Changes to a minibinder against dihydrofolate reductase

Target, dihydrofolate reductase from the Parcubacteria group: MINIIVAMDENRVIGKRGRIPWHISDDIKRFKRLTMGHPVIMGRKTFESICSNLGKPLPGRTNVVVTRSHKYDAKPGCVIFHSLEKALLFVEHQQAFVIGGGEIYKQCLDRADRLYVTHVRDSFNGDTYFPKVDSQRWKLIEHEEHPKKHPKVKIPYAFATYARVF

Starting binder: MKEYTFEELEKMSPDEFLSVVLEYFESGGKAIKFDLDLDELTELFFRVIRENPELLKNPKAKKIMDQFAKELGDDQVAYFPMGN

Predicted structure:
């Protein structure tokens, strides 16, 4: 089962200059809960950003890195593939989570069985976007709205799960 | 014990804010009390960093991020964005 997990704003912004423009602690807790113990599929830039911020790959998850660069050496704590097809074959009998970035999301959208979306109820300046989702091909199966808890700190958001419909 | 409201923290200079948050962690929460929980403090911290990106080079910011990772989990300091 291929799952996409993503947070996006009202205009589908997912990032700016290698960073998420917001920080929502509850969303990050949800991300950890959903992905822990499962393979996580990402592009090279996403993997490098995580390692720069943590000093290591995401713990407790097989970090599956897709890059076209053949100069990118295997690093402890990750598995490297030079095509998305090989990465998807590697995880074909597991529950895998695609975690970005924008190019990896774009390539995986037609392959995913589930979308775990955090709808950030605000608009940010960004340079990276999630692709437009065809609402006729995806059915909302779970929804949980989170209004502001603290007016000046918290951004309102919703958790939504979509299942592919044919 | 020093007490700070969200409003007082928001009005601080970025450098003073880092010093206060670091003192909170270094004292084990015994020298400073906030009217925020740790999740809210984390969210305010990353707002301050986003608005002042040069602070990522400040050693105090790194120490604070290490404390958030310890208290709330490593994922709280990870970023998820980008094209490969």
């Amino acid at each position: 089962m291929i799952n996409i997990i993503v947070a996006m704003d009202e205009n589908r912004v997912i990032g700016k200059r290698g960073r998420i423009p917001w920080h929502i602690s509850d969303d990050i807790k949800r991300f950890k809960r959903l992905t822990m113990g499962h393979p996580v599929i990402m592009g090279r830039k996403t993997f490098e950003s995580i390692c720069s911020n943590l000093g290591k790959p995401l713990p407790g998850r097989t970090n599956v890195v897709v890059t076209r660069s053949h100069k990118y050496d295997a690093k402890p704590g990750c598995v490297i593939f030079h095509s998305l097809e090989k990465a998807l074959l590697f995880v074909e009998h597991q529950q895998a989570f695609v975690i970005g970035g924008g190019e990896i999301y774009k390539q995986c959208l037609d392959r995913a069985d589930r979308l775990y979306v955090t709808h950030v109820r605000d608009s940010f300046n960004g340079d990276t976007y999630f692709p437009k989702v065809d609402s006729q091909r995806w059915k909302l199966i779970e929804h949980e709205e989170h209004p502001k808890k603290h007016p000046k700190v918290k951004i309102p958001y919703a958790f939504a799960t979509y299942a592919r419909v044919f | 014990m020093k007490e700070y409201t969200f409003e007082e923290l928001e009005k601080m200079s970025p450098d003073e804010f880092l010093s206060v948050v670091l003192e909170y962690f270094e004292s084990g929460g015994k020298a400073i009390k906030f009217d925020l929980d740790l999740d809210e403090l984390t969210e305010l911290f990353f707002r301050v960093i986003r608005e002042n990106p040069e602070l990522l080079k400040n050693p105090k910011a790194k120490k604070i991020m290490d404390q958030f990772a310890k208290e709330l989990g490593d994922d709280q300091v990870a970023y998820f964005p980008m094209g490969n």

All structures and outcomes here are computed predictions, and none has been tested by experiment.

Round 1. With Q76Y in the binder's helix 6, predicted binding is weaker. Q76 hydrogen bonds to the target's H23 and S25, including the S25 backbone, and packs against S25 and I28. Tyrosine keeps that packing and reaches the target's K29, but makes none of the hydrogen bonds. The site probably suits a flexible amide that can donate and accept hydrogen bonds better than it suits a bulky ring. Q76 stays.

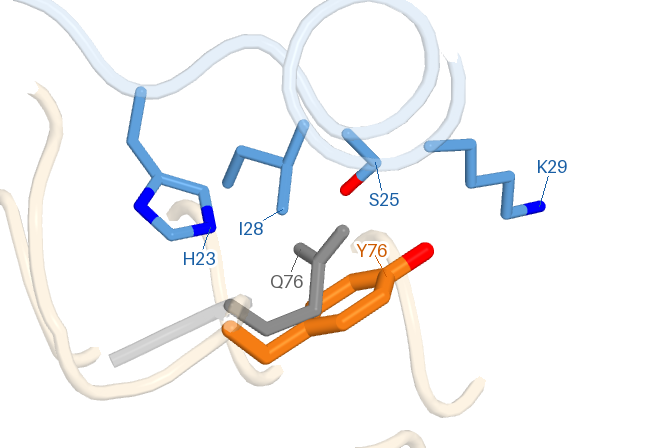
Q76Y beside the target's H23, S25, I28 and K29, with the old side chain in gray, the new one in orange and target residues in blue. Here and below, any dashes link polar atoms that lie close in one sampled model; a bond that most other predictions lack is treated as absent in the text.

Round 2. R47K, in helix 3, is computed to be unfavorable. The arginine only grazes the target's K152 and V153, and the lysine finds no lasting contact. Elsewhere, the binder's E43 gains a hydrogen bond to the target's S25, while its D74 leaves the target's P59. The charge is unchanged, and these small differences do not clearly explain the result. R47 is kept.

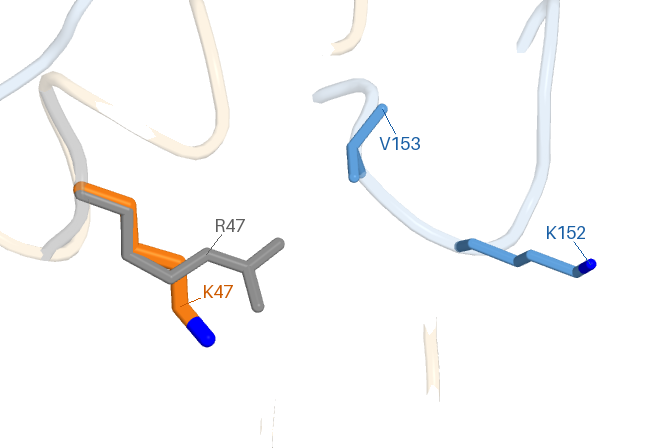
R47K with the target's K152 and V153.

Round 3. L22K, in helix 2, gives weaker predicted binding. Neither side chain has steady contact with the target, yet the binder's D74 loses its packing on the target's L54 and P59, and Y79 replaces F80 against the target's F31. Putting a charge in place of a leucine may disturb the binder's own packing, although the contacts cannot establish that. The change is dropped.

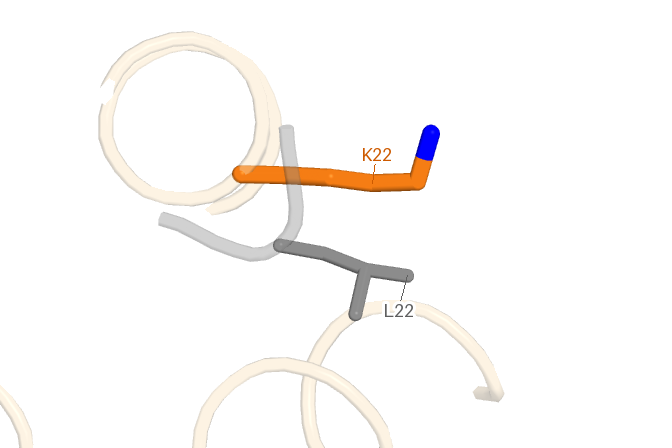
L22K, with no target residue near enough to be drawn.

Round 4. E40Y, in helix 3, leaves predicted binding about the same. E40 hydrogen bonds to the target's H150 and packs on H150 and K154. Tyrosine gives up the hydrogen bond, keeps the packing and adds the target's V153. This position appears to tolerate either an acid or an aromatic ring. The starting binder remains the best design so far.

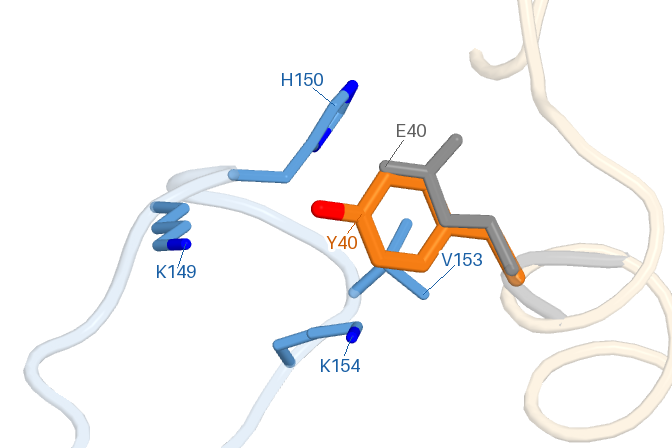
E40Y near the target's K149, H150, V153 and K154.

Round 5. Predicted binding is much weaker with D39S/F46V/Y79I, and the binder has no reliable placement on the target. Before the changes, D39 in helix 3 hydrogen bonds to the target's S25 and forms a salt bridge with K29. F46, in the same helix, rests on the target's H23, and Y79 in helix 6 rests on its N53. The set removes a charge and both aromatic rings together, so the loss cannot be assigned to any one change. None is kept.

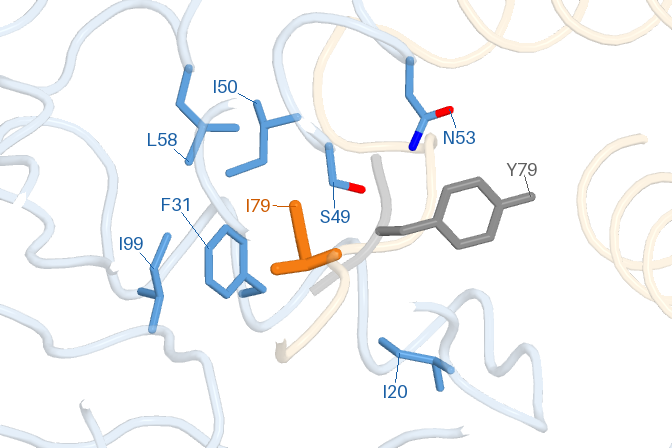
Y79I among the target's I20, F31, S49, I50, N53, L58 and I99.

Round 6. D75N/Y79Q/M82L is computed to be strongly unfavorable, again leaving the binder's position uncertain. D75 in helix 6 packs on the target's K32 and forms a salt bridge with R61, which neutral asparagine cannot reproduce. Y79Q removes the ring that lies on the target's N53. M82, in the terminal loop, meets the target's G102 through a backbone hydrogen bond that leucine could in principle also make. The lost charge is a plausible contributor, but the effects are not separated, and the set is discarded.

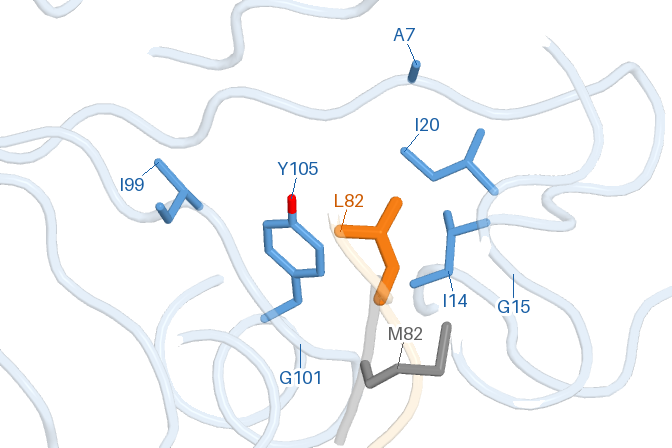
M82L with the target's A7, I14, G15, I20, I99, G101 and Y105.

Round 7. G83A, in the terminal loop, makes predicted binding weaker. G83 sits at the margin of the target's G101, G102 and T128, and the alanine variant cannot be placed with confidence. Glycine takes little room and allows backbone angles that alanine disfavors, either of which could matter here. G83 stays.

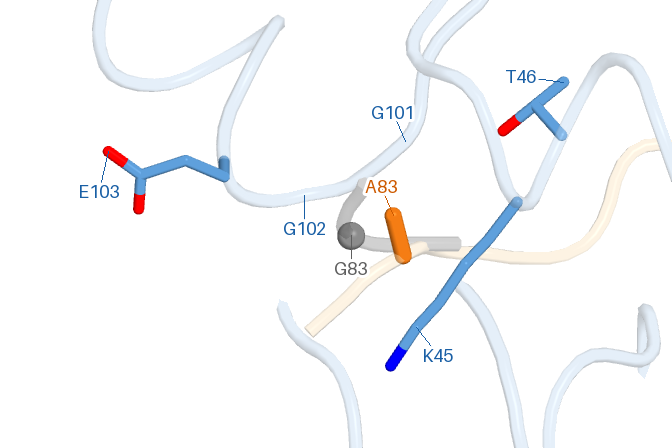
G83A near the target's K45, T46, G101, G102 and E103.

Round 8. For D75H alone, predicted binding is much weaker. No dependable arrangement emerges to replace the one in which aspartate touches the target's K32 and pairs with R61. Histidine is larger and, like the asparagine of round 6, lacks a negative charge. This suggests that the basic patch on the target needs an acidic partner, and D75 is retained.

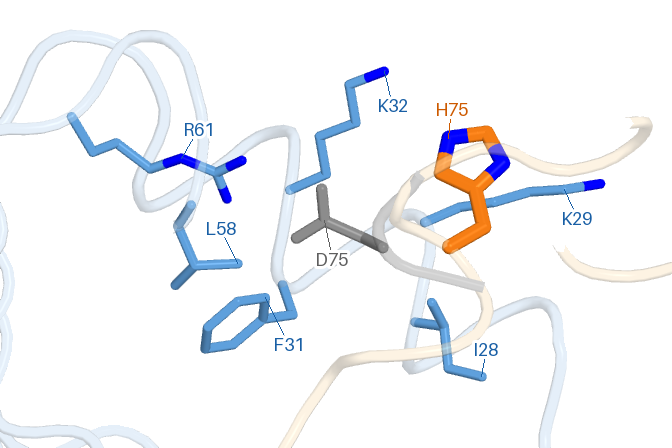
D75H with the target's I28, K29, F31, K32, L58 and R61.

Round 9. V77Y, in helix 6, is computed to be highly unfavorable. Valine only brushes the target's N53 and L54, and with tyrosine the binding geometry becomes uncertain. The large ring may crowd this edge of the site or disturb the binder's helix, but there are no trustworthy new contacts to check. The starting binder is still the best design so far.

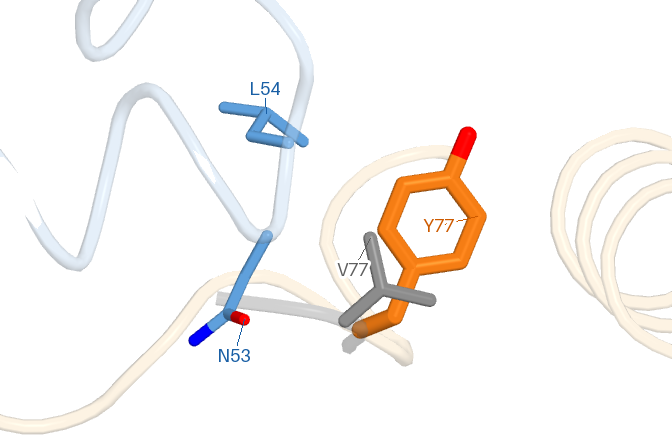
V77Y beside the target's N53 and L54.

Round 10. With T42S/R50N/N84H, predicted binding is much stronger. In helix 3, T42 packs on the target's H23, whereas the smaller serine hardly reaches it. N50 keeps the arginine's packing and backbone hydrogen bond at the target's P21, and adds a hydrogen bond to the I20 backbone. At the chain's end, N84 only skims the target's K45. H84 packs on G18 and K45 and hydrogen bonds to S49 and the K45 backbone, while its own backbone bonds to G102.

The binder also shifts on the target. Its Y79 now packs on the target's I20, I28 and F31 and hydrogen bonds to D27, while F80 leaves F31 and I50 to lie on R19 and make a backbone hydrogen bond with I20. The new polar contacts and the reseated rings may all contribute, so no single change earns the credit. All three are carried forward as the best design so far.

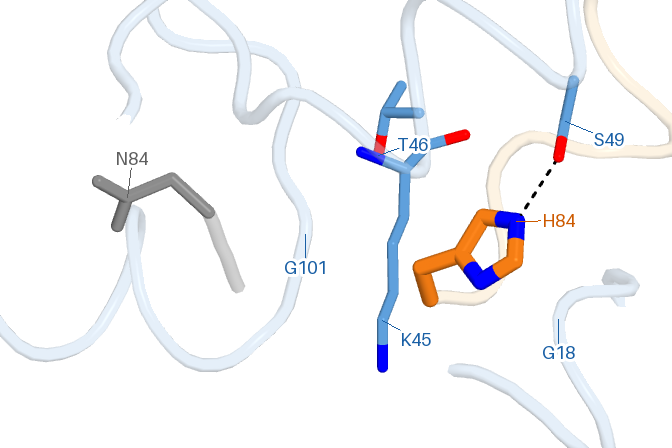
N84H with the target's G18, K45, T46, S49 and G101, the old binder overlaid on the new pose.

Round 11. E7Y/F46Y/Y79L is computed to be very unfavorable. Position 7, in helix 1, has no stable target contact before or after, and Y46 packs on the target's H23 as F46 does. The clearest difference is at 79, where leucine keeps the target's F31 but loses I20, I28 and the hydrogen bond to D27. The neighboring F80 also lets go of the target's R19 and I20. Y79L is the likeliest cause, though it is not isolated here, and the set is dropped.

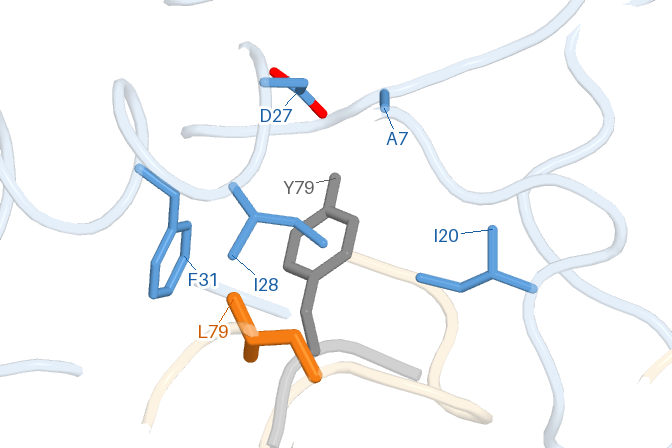
Y79L among the target's A7, I20, D27, I28 and F31.

Round 12. Y79H on its own gives much weaker predicted binding. Tyrosine spans the target's I20, I28 and F31 and reaches D27, while histidine makes only glancing contact with I20. The binder's F80 loses its backbone bond to I20, and P81 comes away from the target's S49 and N53. A smaller, more polar ring apparently cannot fill this largely hydrophobic pocket. Every other replacement tried at 79 is also smaller than tyrosine, which stays.

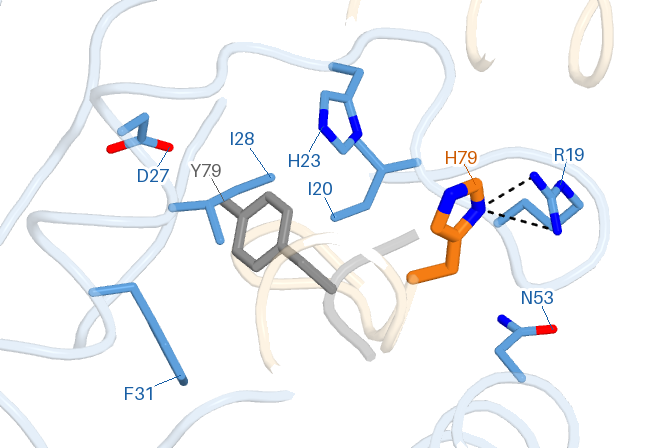
Y79H with the target's R19, I20, H23, D27, I28, F31 and N53.

Round 13. Predicted binding becomes much weaker with F80M, in helix 6. F80 packs on the target's R19 and makes a backbone hydrogen bond with I20. Methionine loses both and just grazes the target's H23 and N53, while the binder's Y79 loses I28 and D27. The rigid, flat ring probably holds this stretch of the binder in place in a way that a flexible chain cannot. F80 is kept.

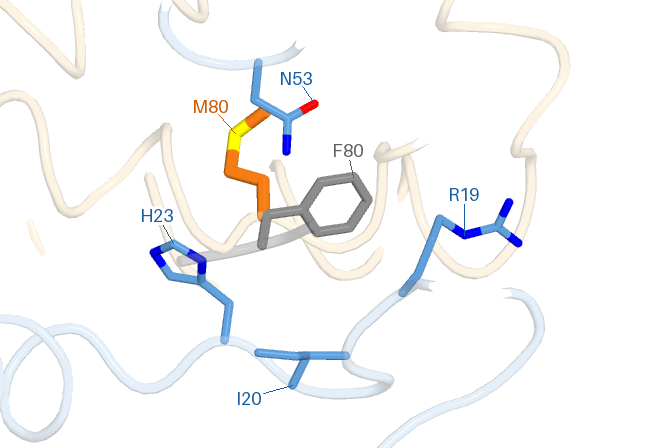
F80M near the target's R19, I20, H23 and N53.

Round 14. L36Q/Q76L/H84F is computed to be strongly unfavorable. Q36, in a loop, gains packing on the target's K152, which leucine lacks. L76 packs on the target's H23 and I28 but, like the tyrosine of round 1, loses the hydrogen bonds to H23 and S25. F84 keeps the packing and the backbone bond to the target's G102, but loses the hydrogen bonds to K45 and S49. The binder's D39 also stops bonding to the target's S25. Packing seems a poor substitute for these polar contacts, although each change's share is unknown. None is carried forward.

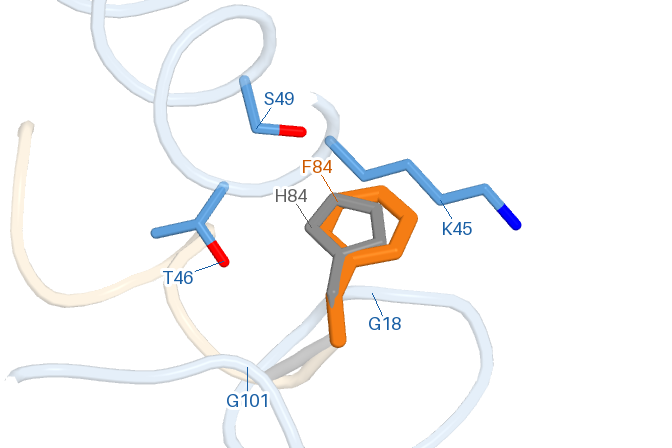
H84F with the target's G18, K45, T46, S49 and G101.

Round 15. P81F, in helix 6, makes predicted binding much stronger. Both residues pack on the target's S49 and N53, but F81 adds a backbone hydrogen bond to S49. Phenylalanine has the backbone NH that proline lacks and a broader packing surface, and either may help. The binder's V77 and A78 lose their packing on the target's N53 and L54, respectively. Y79 keeps its hydrophobic contacts but loses the hydrogen bond to the target's D27, so that bond appears dispensable. The change is kept.

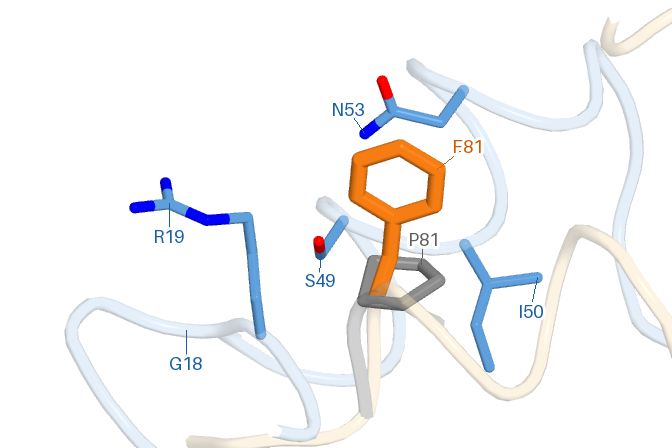
P81F beside the target's G18, R19, S49, I50 and N53.

The best design overall carries T42S/R50N/P81F/N84H. Its interface is modelled with confidence, and its predicted binding is much stronger than that of the starting binder.

Final binder: MKEYTFEELEKMSPDEFLSVVLEYFESGGKAIKFDLDLDELSELFFRVINENPELLKNPKAKKIMDQFAKELGDDQVAYFFMGH

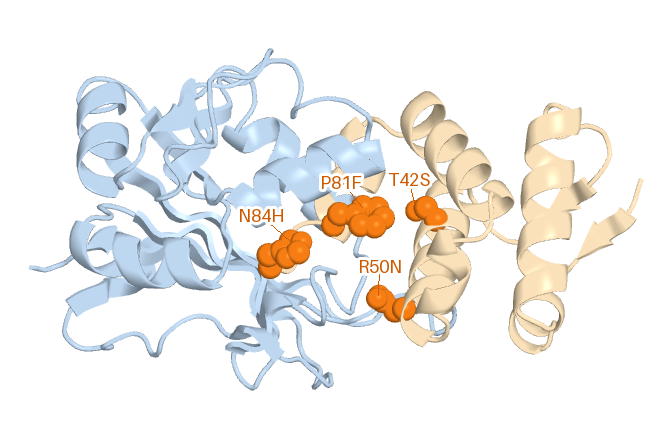
The whole final complex, with the target in pale blue, the binder in pale orange and the side chains that differ from the start as orange spheres.

Against this target, the predictions favor an interface carried mainly by helix 6 and the terminal loop. They favor large aromatic side chains at binder positions 79 to 81: tyrosine against the target's I20, I28 and F31, phenylalanine on R19, and phenylalanine on S49 and N53. Beside these, the binder's M82 packs on the target's F31, T46, I50 and I99, and glycine is preferred to alanine at 83.

Around that core, the predictions favor an acid at 75 for the target's R61 and a hydrogen-bonding glutamine at 76 for H23 and S25. The binder's N50, bonding to the target's I20 and P21 backbone, and H84, bonding to S49, are supported as a set with S42. The final model also pairs the binder's D35, D39, E43 and D74 with the target's K152, K29, K154 and K56, respectively, though none of these acids is tested alone. Position 40 accepts glutamate or tyrosine in the starting design.

The predictions argue against smaller side chains at 79 or 80, proline at 81, a bulky ring at 77, removing the charge at 75, and trading the hydrogen bonds at 76 for packing. They also disfavor lysine at 22 and 47, even though those positions have little or no contact with the target.